Side-chain replacements in a minibinder against a DUF600 protein

The target, a DUF600 domain-containing protein from Pseudomonadota: MTPEIEALYPEIGQELLNALPSDFRQAWATAELLDDVSGTEVFYQTQQNEYFHIYDGLDDLDDLIFNLREQFKSLKQDVWSTITVWLNEEGRFSIDFGYEDVSDLGTAGARRKDWIKKNIGEHAKINYE

The starting binder, 63 residues long: MKKEKRLSSIAFQIIVKIAELAHLLEMLEKGEGDKEEVIADIEEAMKEFEILLEEYEKKIKNQ

Backbone model:
């Protein structure tokens, strides 16, 4: 728990918020990270209980998440491979780290399906685009 | 002390999608998983690949 890490949490929350429409109910940013690369995507729920997905416009959020992991590495703390950032319309947010092996890129789709089941729900219809 | 520029998230996700497609094709060849589900997963991955490629093209053109 360093000042550098503590400063990154609200910046990550703000960048997630910046990616969302004004009518969002809750949102998730999720990423899988390897040593030199990361892929960040966002899901959000509207007030009408519709779910949407975002790939684009996330470079700043991805950079903050990557930098956060670099801070953990510099402190010789356990290096997480996944992150979930949750945010709701009231401004509450949380960050959860995962440690599973994400180096097999071929199974990323299956991991994403499992992530959706756990975090959003098995029956959510997500509108991609 | 600036970090060396790393691969963008979009570019990496394109690479991931290619690896997913290769994996799904291998599953079909080996008879692994439910055939209809694997085919549906391929179709969805192809749609997402097209989206990612379009976004990457925009990024490259804008430098």
């Amino acid at each position: 728990m360093t000042p550098e890490i503590e400063a990154l949490y609200p910046e990550i929350g703000q960048e997630l918020l910046n990616a969302l429409p004004s009518d969002f109910r809750q949102a998730w940013a999720t990423a899988e990270l390897l040593d030199d690369v990361s892929g960040t995507e966002v899901f959000y729920q509207t007030q009408q209980n519709e779910y949407f997905h975002i790939y684009d416009g996330l470079d700043d959020l991805d950079d903050l998440i990557f930098n956060l992991r670099e801070q953990f590495k510099s402190l010789k703390q356990d290096v997480w491979s996944t992150i979930t950032v949750w945010l709701n319309e009231e401004g509450r947010f949380s960050i959860d780290f995962g440690y599973e092996d994400v180096s097999d890129l071929g199974t990323a789709g299956a991991r994403r399906k499992d992530w959706i089941k756990k975090n959003i729900g098995e029956h959510a219809k997500i509108n991609y685009e | 002390m600036k970090k060396e520029k790393r691969l963008s998230s979009i570019a990496f996700q394109i690479i991931v999608k290619i690896a997913e497609l290769a994996h799904l094709l291998e599953m079909l060849e080996k008879g692994e998983g439910d055939k209809e589900e694997v085919i549906a997963d391929i179709e969805e991955a192809m749609k997402e690949f097209e989206i990612l490629l379009e976004e990457y093209e925009k990024k490259i053109k804008n430098q």

The target's site included a stretch of strand (Val37 to Glu41), loops bearing Tyr55 and Leu105, an acidic patch (Asp56, Asp59, Asp62, Asp63) and a basic one (Arg112, Lys113). The binder's first helix lay across the strand and Leu105, its second ran from the basic patch past Tyr55, and its N-terminal loop reached the acidic patch. All structures and binding effects described here came from computation, not measurement. Each variant was built on the current lead, initially the starting binder.

1. E20K, D41P and E55K were predicted to impair binding severely. The binder could not be placed reliably, leaving its new contacts unknown. Its Glu20 had touched target Gly109, its Asp41 had paired with target Lys113, and its Glu55 had lain beside target Asp56. Proline lacks a backbone NH and may have disrupted the second helix, but the two charge reversals could also have contributed.

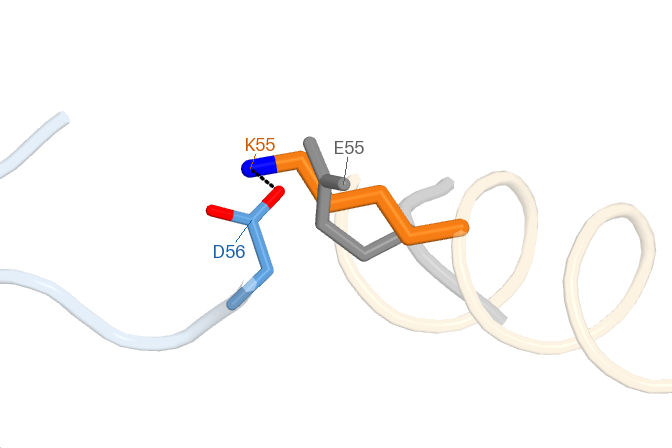
E55K beside target Asp56, with the old side chain in gray, the new one in orange and the target in blue. Throughout, dashed lines are the polar contacts of just the one model drawn; the text goes by what most predictions agree on, which may be fewer bonds.

2. With L7A, F12H and E55R, the modelled interface deteriorated. In the binder's loop, Ala7 no longer reached target Val37. On the first helix, His12 kept target Val37 and Ser38 but lost Leu105. Reduced hydrophobic packing may have outweighed binder Arg55's new salt bridge to target Asp56.

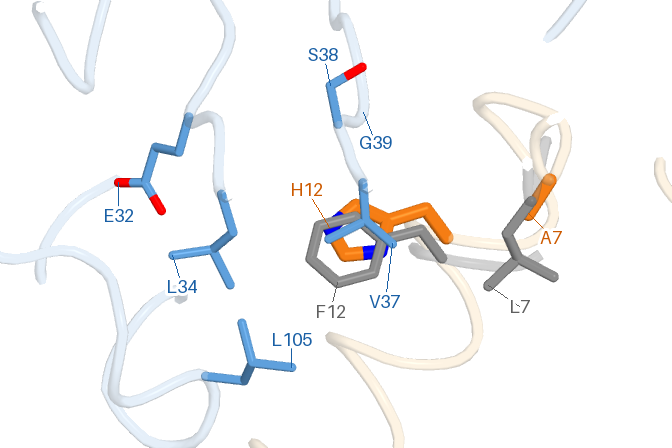
F12H and L7A near target Val37, Ser38 and Leu105.

3. F12I, E20R and E48L brought a large predicted loss. No dependable model of the complex emerged, so the cause remained uncertain. The replacements removed the binder's ring against target Val37 and Leu105, reversed a charge near target Gly109, and took away the carboxylate that had bonded to target Tyr55 and Arg112.

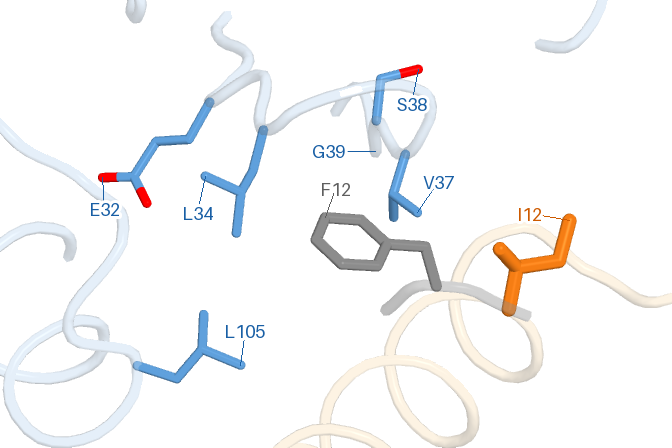
F12I with target Val37, Ser38 and Leu105.

4. F12W and Q13H were predicted to strengthen binding, and this variant became the current lead. On the first helix, Trp12 kept phenylalanine's target partners, Val37, Ser38 and Leu105. Binder His13 preserved glutamine's hydrogen bond to the target Thr40 backbone and extended its packing from Gly39 and Tyr55 to Thr40 and Glu41. Binder Ile51 also gained contact with target Glu129. The pair may have fitted the strand better, though neither replacement was tested alone.

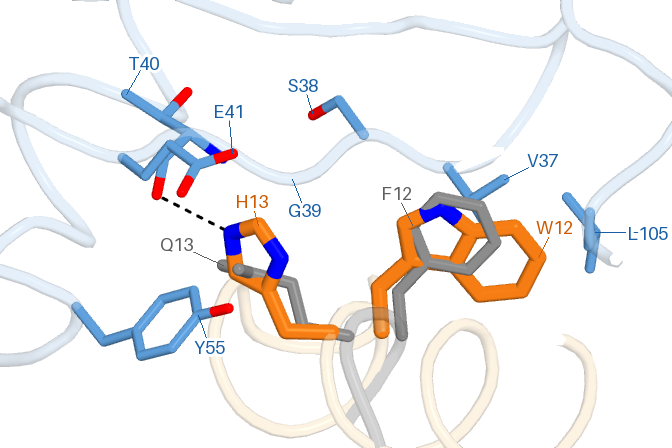
F12W and Q13H against target Val37 to Glu41, Tyr55 and Leu105.

5. E4G and I10V left predicted binding about the same and were not kept. The binder's loop position 4 had no lasting target contact with either residue. Its Val10 only grazed target Tyr55, where isoleucine had rested, suggesting that this contact mattered little.

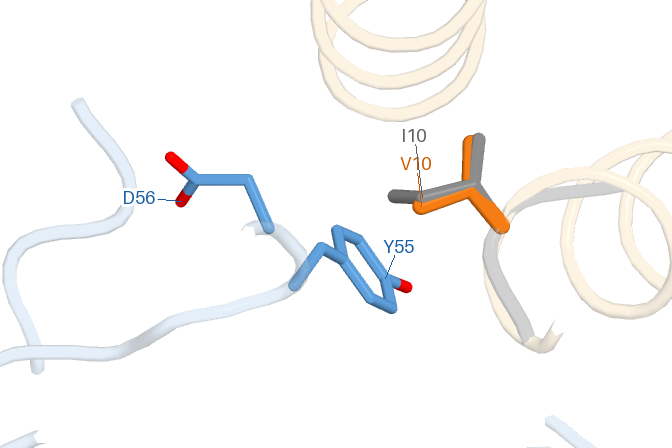
I10V near target Tyr55 and Asp56.

6. R6K, E20D and E55D made little difference to the calculation, so the current lead stood. Binder Arg6 had engaged target Ser38, Asp62, Asp63 and Phe66, whereas lysine turned to target Asp36, perhaps a compensating exchange. The binder's shorter Asp20 only brushed target Gly109, and its Asp55 still faced a like charge in target Asp56.

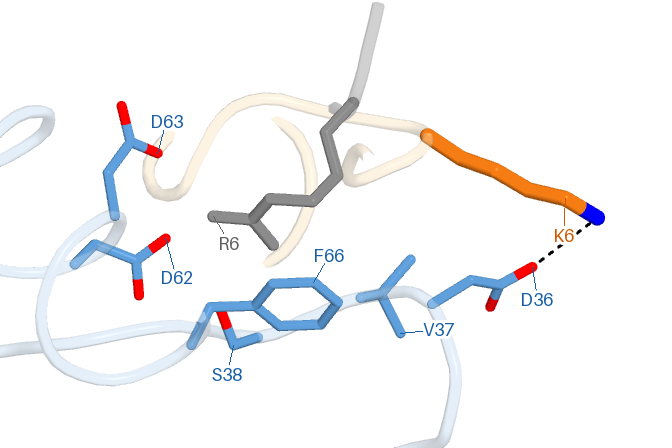
R6K among target Asp36, Ser38, Asp62, Asp63 and Phe66.

7. W12F and H13N were neither favored nor disfavored by the calculation and were set aside. Binder Phe12 covered the same target residues as tryptophan. Binder Asn13 packed less widely than histidine but kept target Tyr55 and the Thr40 backbone hydrogen bond, so histidine's additional contacts appeared dispensable.

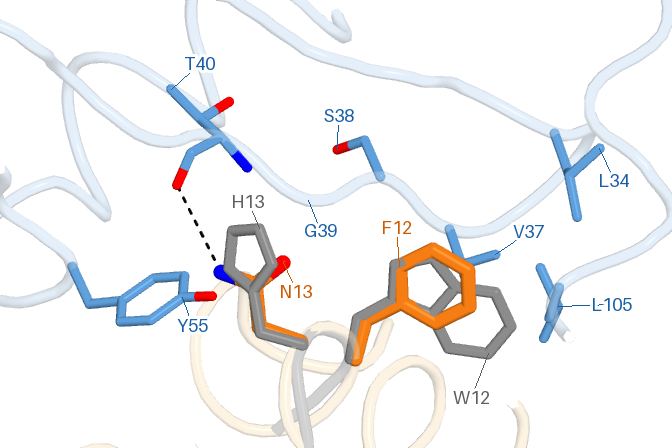
W12F and H13N with target Val37, Thr40, Tyr55 and Leu105.

8. Combining K3S with W12F and H13N also gave no clear predicted change, and the current lead remained. The first-helix replacements behaved as in the previous variant. Neither lysine nor serine at binder position 3 held steadily to the target, which probably explained why that charge was not missed.

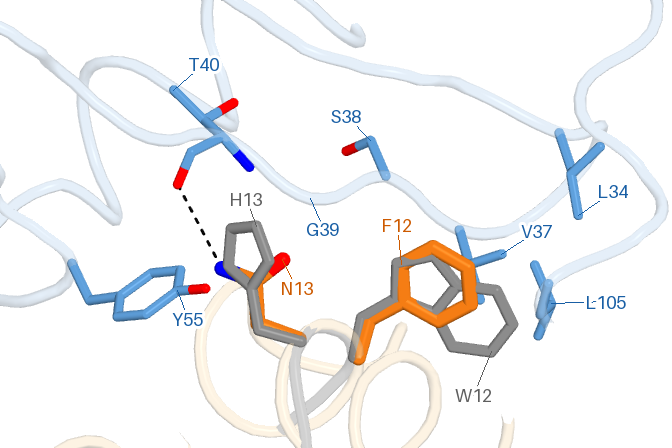
W12F and H13N beside target Ser38, Gly39, Thr40 and Tyr55.

9. K3R and W12F left the modelled interface about as favorable as before and were not adopted. Binder Arg3 made new salt bridges to target Asp59, Asp62 and Asp63, while binder Phe12 retained tryptophan's partners. Exposed ion pairs compete with water, which may have limited their value.

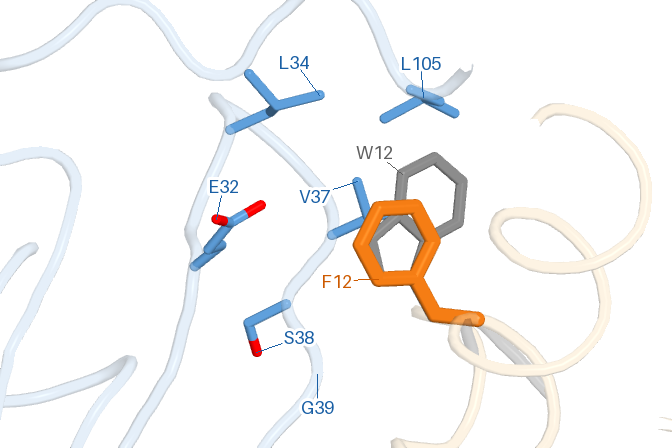
W12F against target Val37, Ser38 and Leu105.

10. E20Y and E48T were roughly neutral in the prediction and were not retained. Binder Tyr20 lay against target Gly109, as glutamate had. On the second helix, Thr48 kept target Tyr128 but gave up the bonds to Tyr55 and Arg112. Their loss alone was therefore unlikely to explain variant 3.

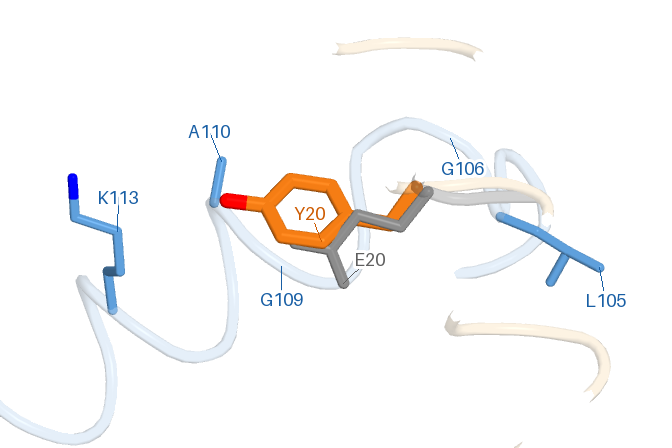
E20Y near target Leu105, Gly106, Gly109 and Lys113.

11. The calculation disfavored R6D, A19G and D41E. Binder Asp6 lost arginine's salt bridges and sat near target Asp36, a like charge. Binder Gly19 scarcely reached target Leu105, while binder Glu41 preserved the pairing with target Lys113. Repulsion, lost packing and glycine's tendency to loosen helices were all plausible causes.

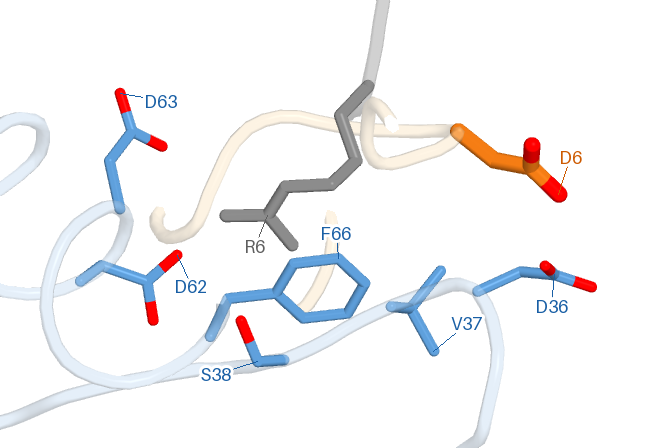
R6D among target Asp36, Asp62, Asp63 and Phe66.

12. A19L, D41N and E55R were predicted to weaken binding. Binder Leu19 still met target Leu105, binder Asn41 exchanged a salt bridge with target Lys113 for a hydrogen bond, and binder Arg55 paired with target Asp56. Elsewhere, the binder's Glu48 and Ile51 lost their packing against target Tyr128 and Glu129, which may have offset the new attraction.

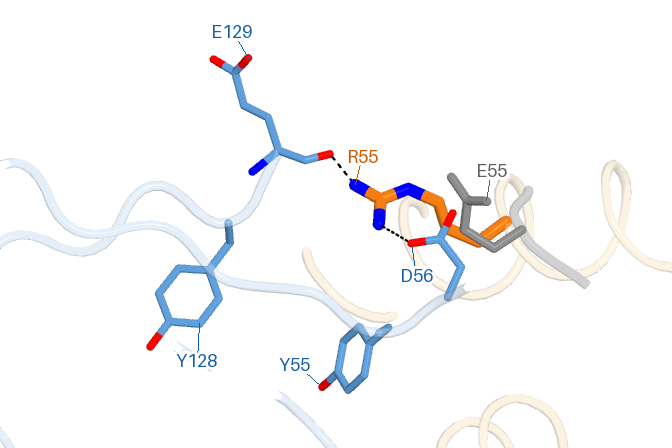
E55R with target Tyr55, Asp56, Tyr128 and Glu129.

13. K3N, H13Q and V16I produced a predicted loss. Binder position 3 stayed disengaged. Binder Gln13 kept its hydrogen bond but no longer packed against target Thr40 and Glu41, and binder Ile16, although larger than valine, only skimmed target Leu105. Undoing part of variant 4, a poorer fit at position 16, or both could have been responsible.

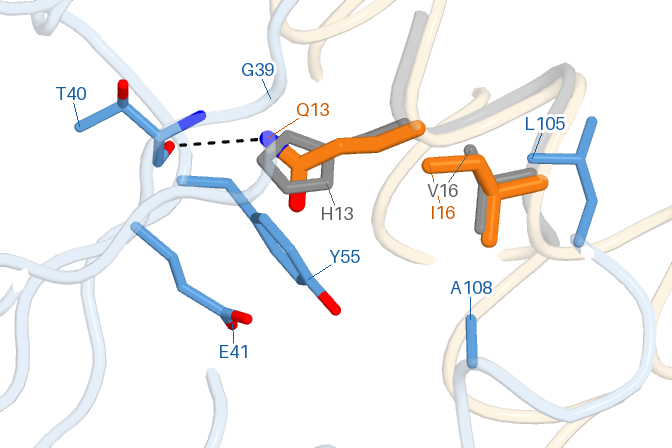
H13Q and V16I near target Thr40, Glu41, Leu105 and Ala108.

14. With L7I, H13N and E20Y, predicted binding held level, and the current lead stayed. Binder Ile7 settled against target Val37, which leucine had only grazed, and binder Tyr20 again met target Gly109. Binder Asn13 kept the hydrogen bond to target Thr40 and once more seemed an adequate substitute for histidine.

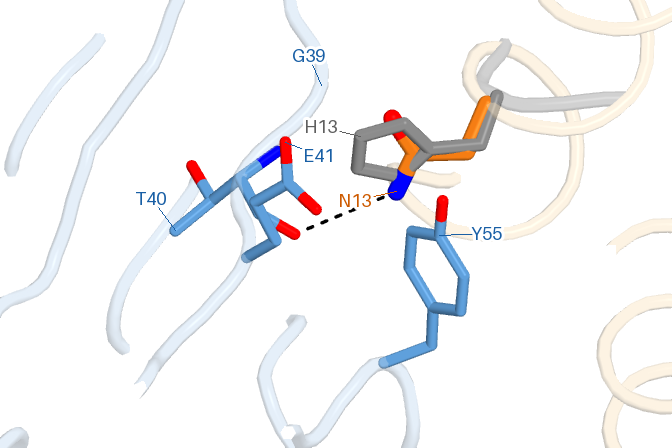
H13N with target Gly39, Thr40, Glu41 and Tyr55.

15. I51R and K59R, both on the second helix, yielded no appreciable predicted gain or loss and were dropped. Binder Arg51 left target Glu129, kept Tyr128, and added a hydrogen bond to His53 and packing against Tyr55, apparently an even trade. Binder Arg59 preserved lysine's salt bridge to target Asp59.

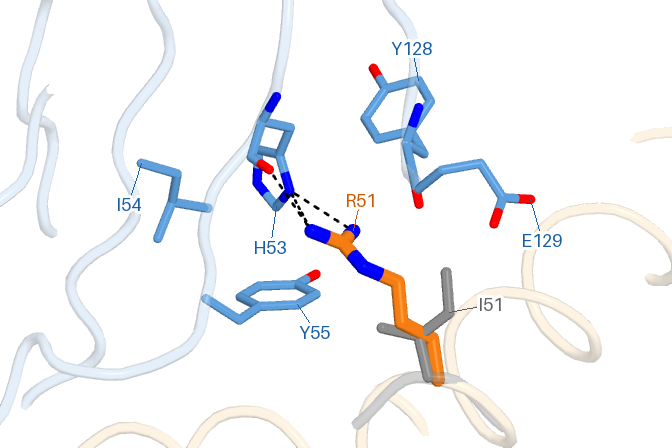
I51R among target His53, Tyr55, Tyr128 and Glu129.

16. With K3R, S9N and E55L, the modelled interface improved, and all three were carried forward. Binder Arg3 gained a salt bridge to target Asp63. On the first helix, Asn9 kept serine's hydrogen bonds and added packing against target Thr40. Binder Leu55 touched target Asp56 without glutamate's like charge. Since K3R had also appeared in a neutral variant, closer packing and relief of repulsion seemed the likelier explanations, though neither was isolated.

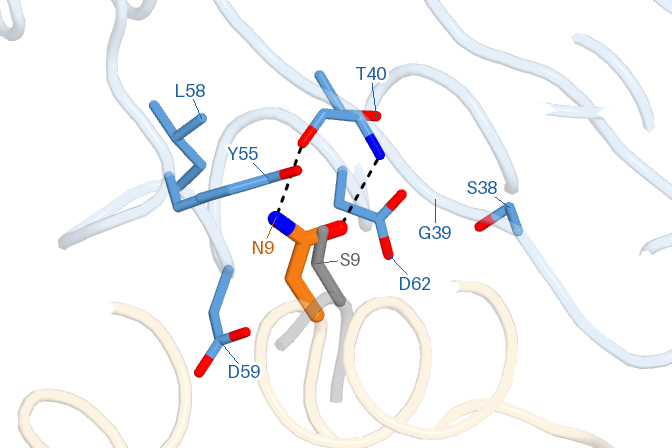
S9N beside target Thr40, Asp59 and Asp62.

The best design overall was variant 16, which carried K3R, S9N, F12W, Q13H and E55L and was predicted to bind better than the start. Its sequence: MKREKRLSNIAWHIIVKIAELAHLLEMLEKGEGDKEEVIADIEEAMKEFEILLELYEKKIKNQ

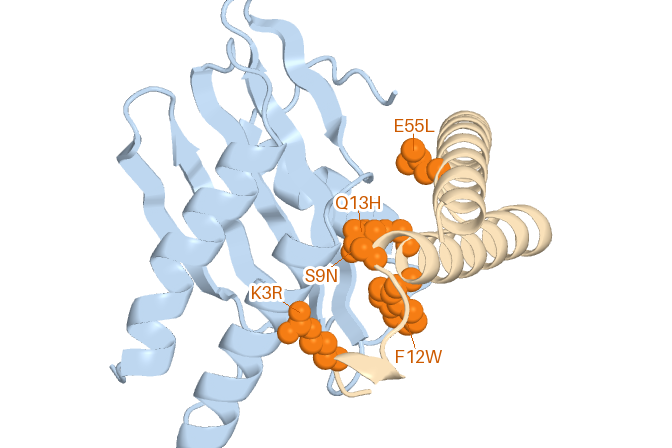
The whole final complex, with the target in pale blue, the binder in pale orange and side chains that differ from the start as orange spheres.

The predictions favored a binder whose first helix fitted closely along the target's strand. That meant a large aromatic, Phe or Trp, at position 12 against target Val37 and Leu105, and hydrogen bonds to the target Thr40 backbone from Asn at 9 and His or Asn at 13. Gln at 13 made the same bond yet appeared less suitable, for reasons the contacts did not settle. The favored designs also kept binder Val16 and Ala19 against target Leu105 and a basic residue at position 6 near the target's acids, and the best placed an uncharged Leu at 55 beside target Asp56. Binder positions 3, 4, 10, 51 and 59 appeared tolerant of the replacements tried.

The calculation disfavored variants with His or Ile at binder position 12, Asp at 6, Ile at 16, Gly or Leu at 19, Pro or Asn at 41, or a positive charge at 20 or 55. Each came with other replacements, so these were grounds for caution rather than proven individual penalties.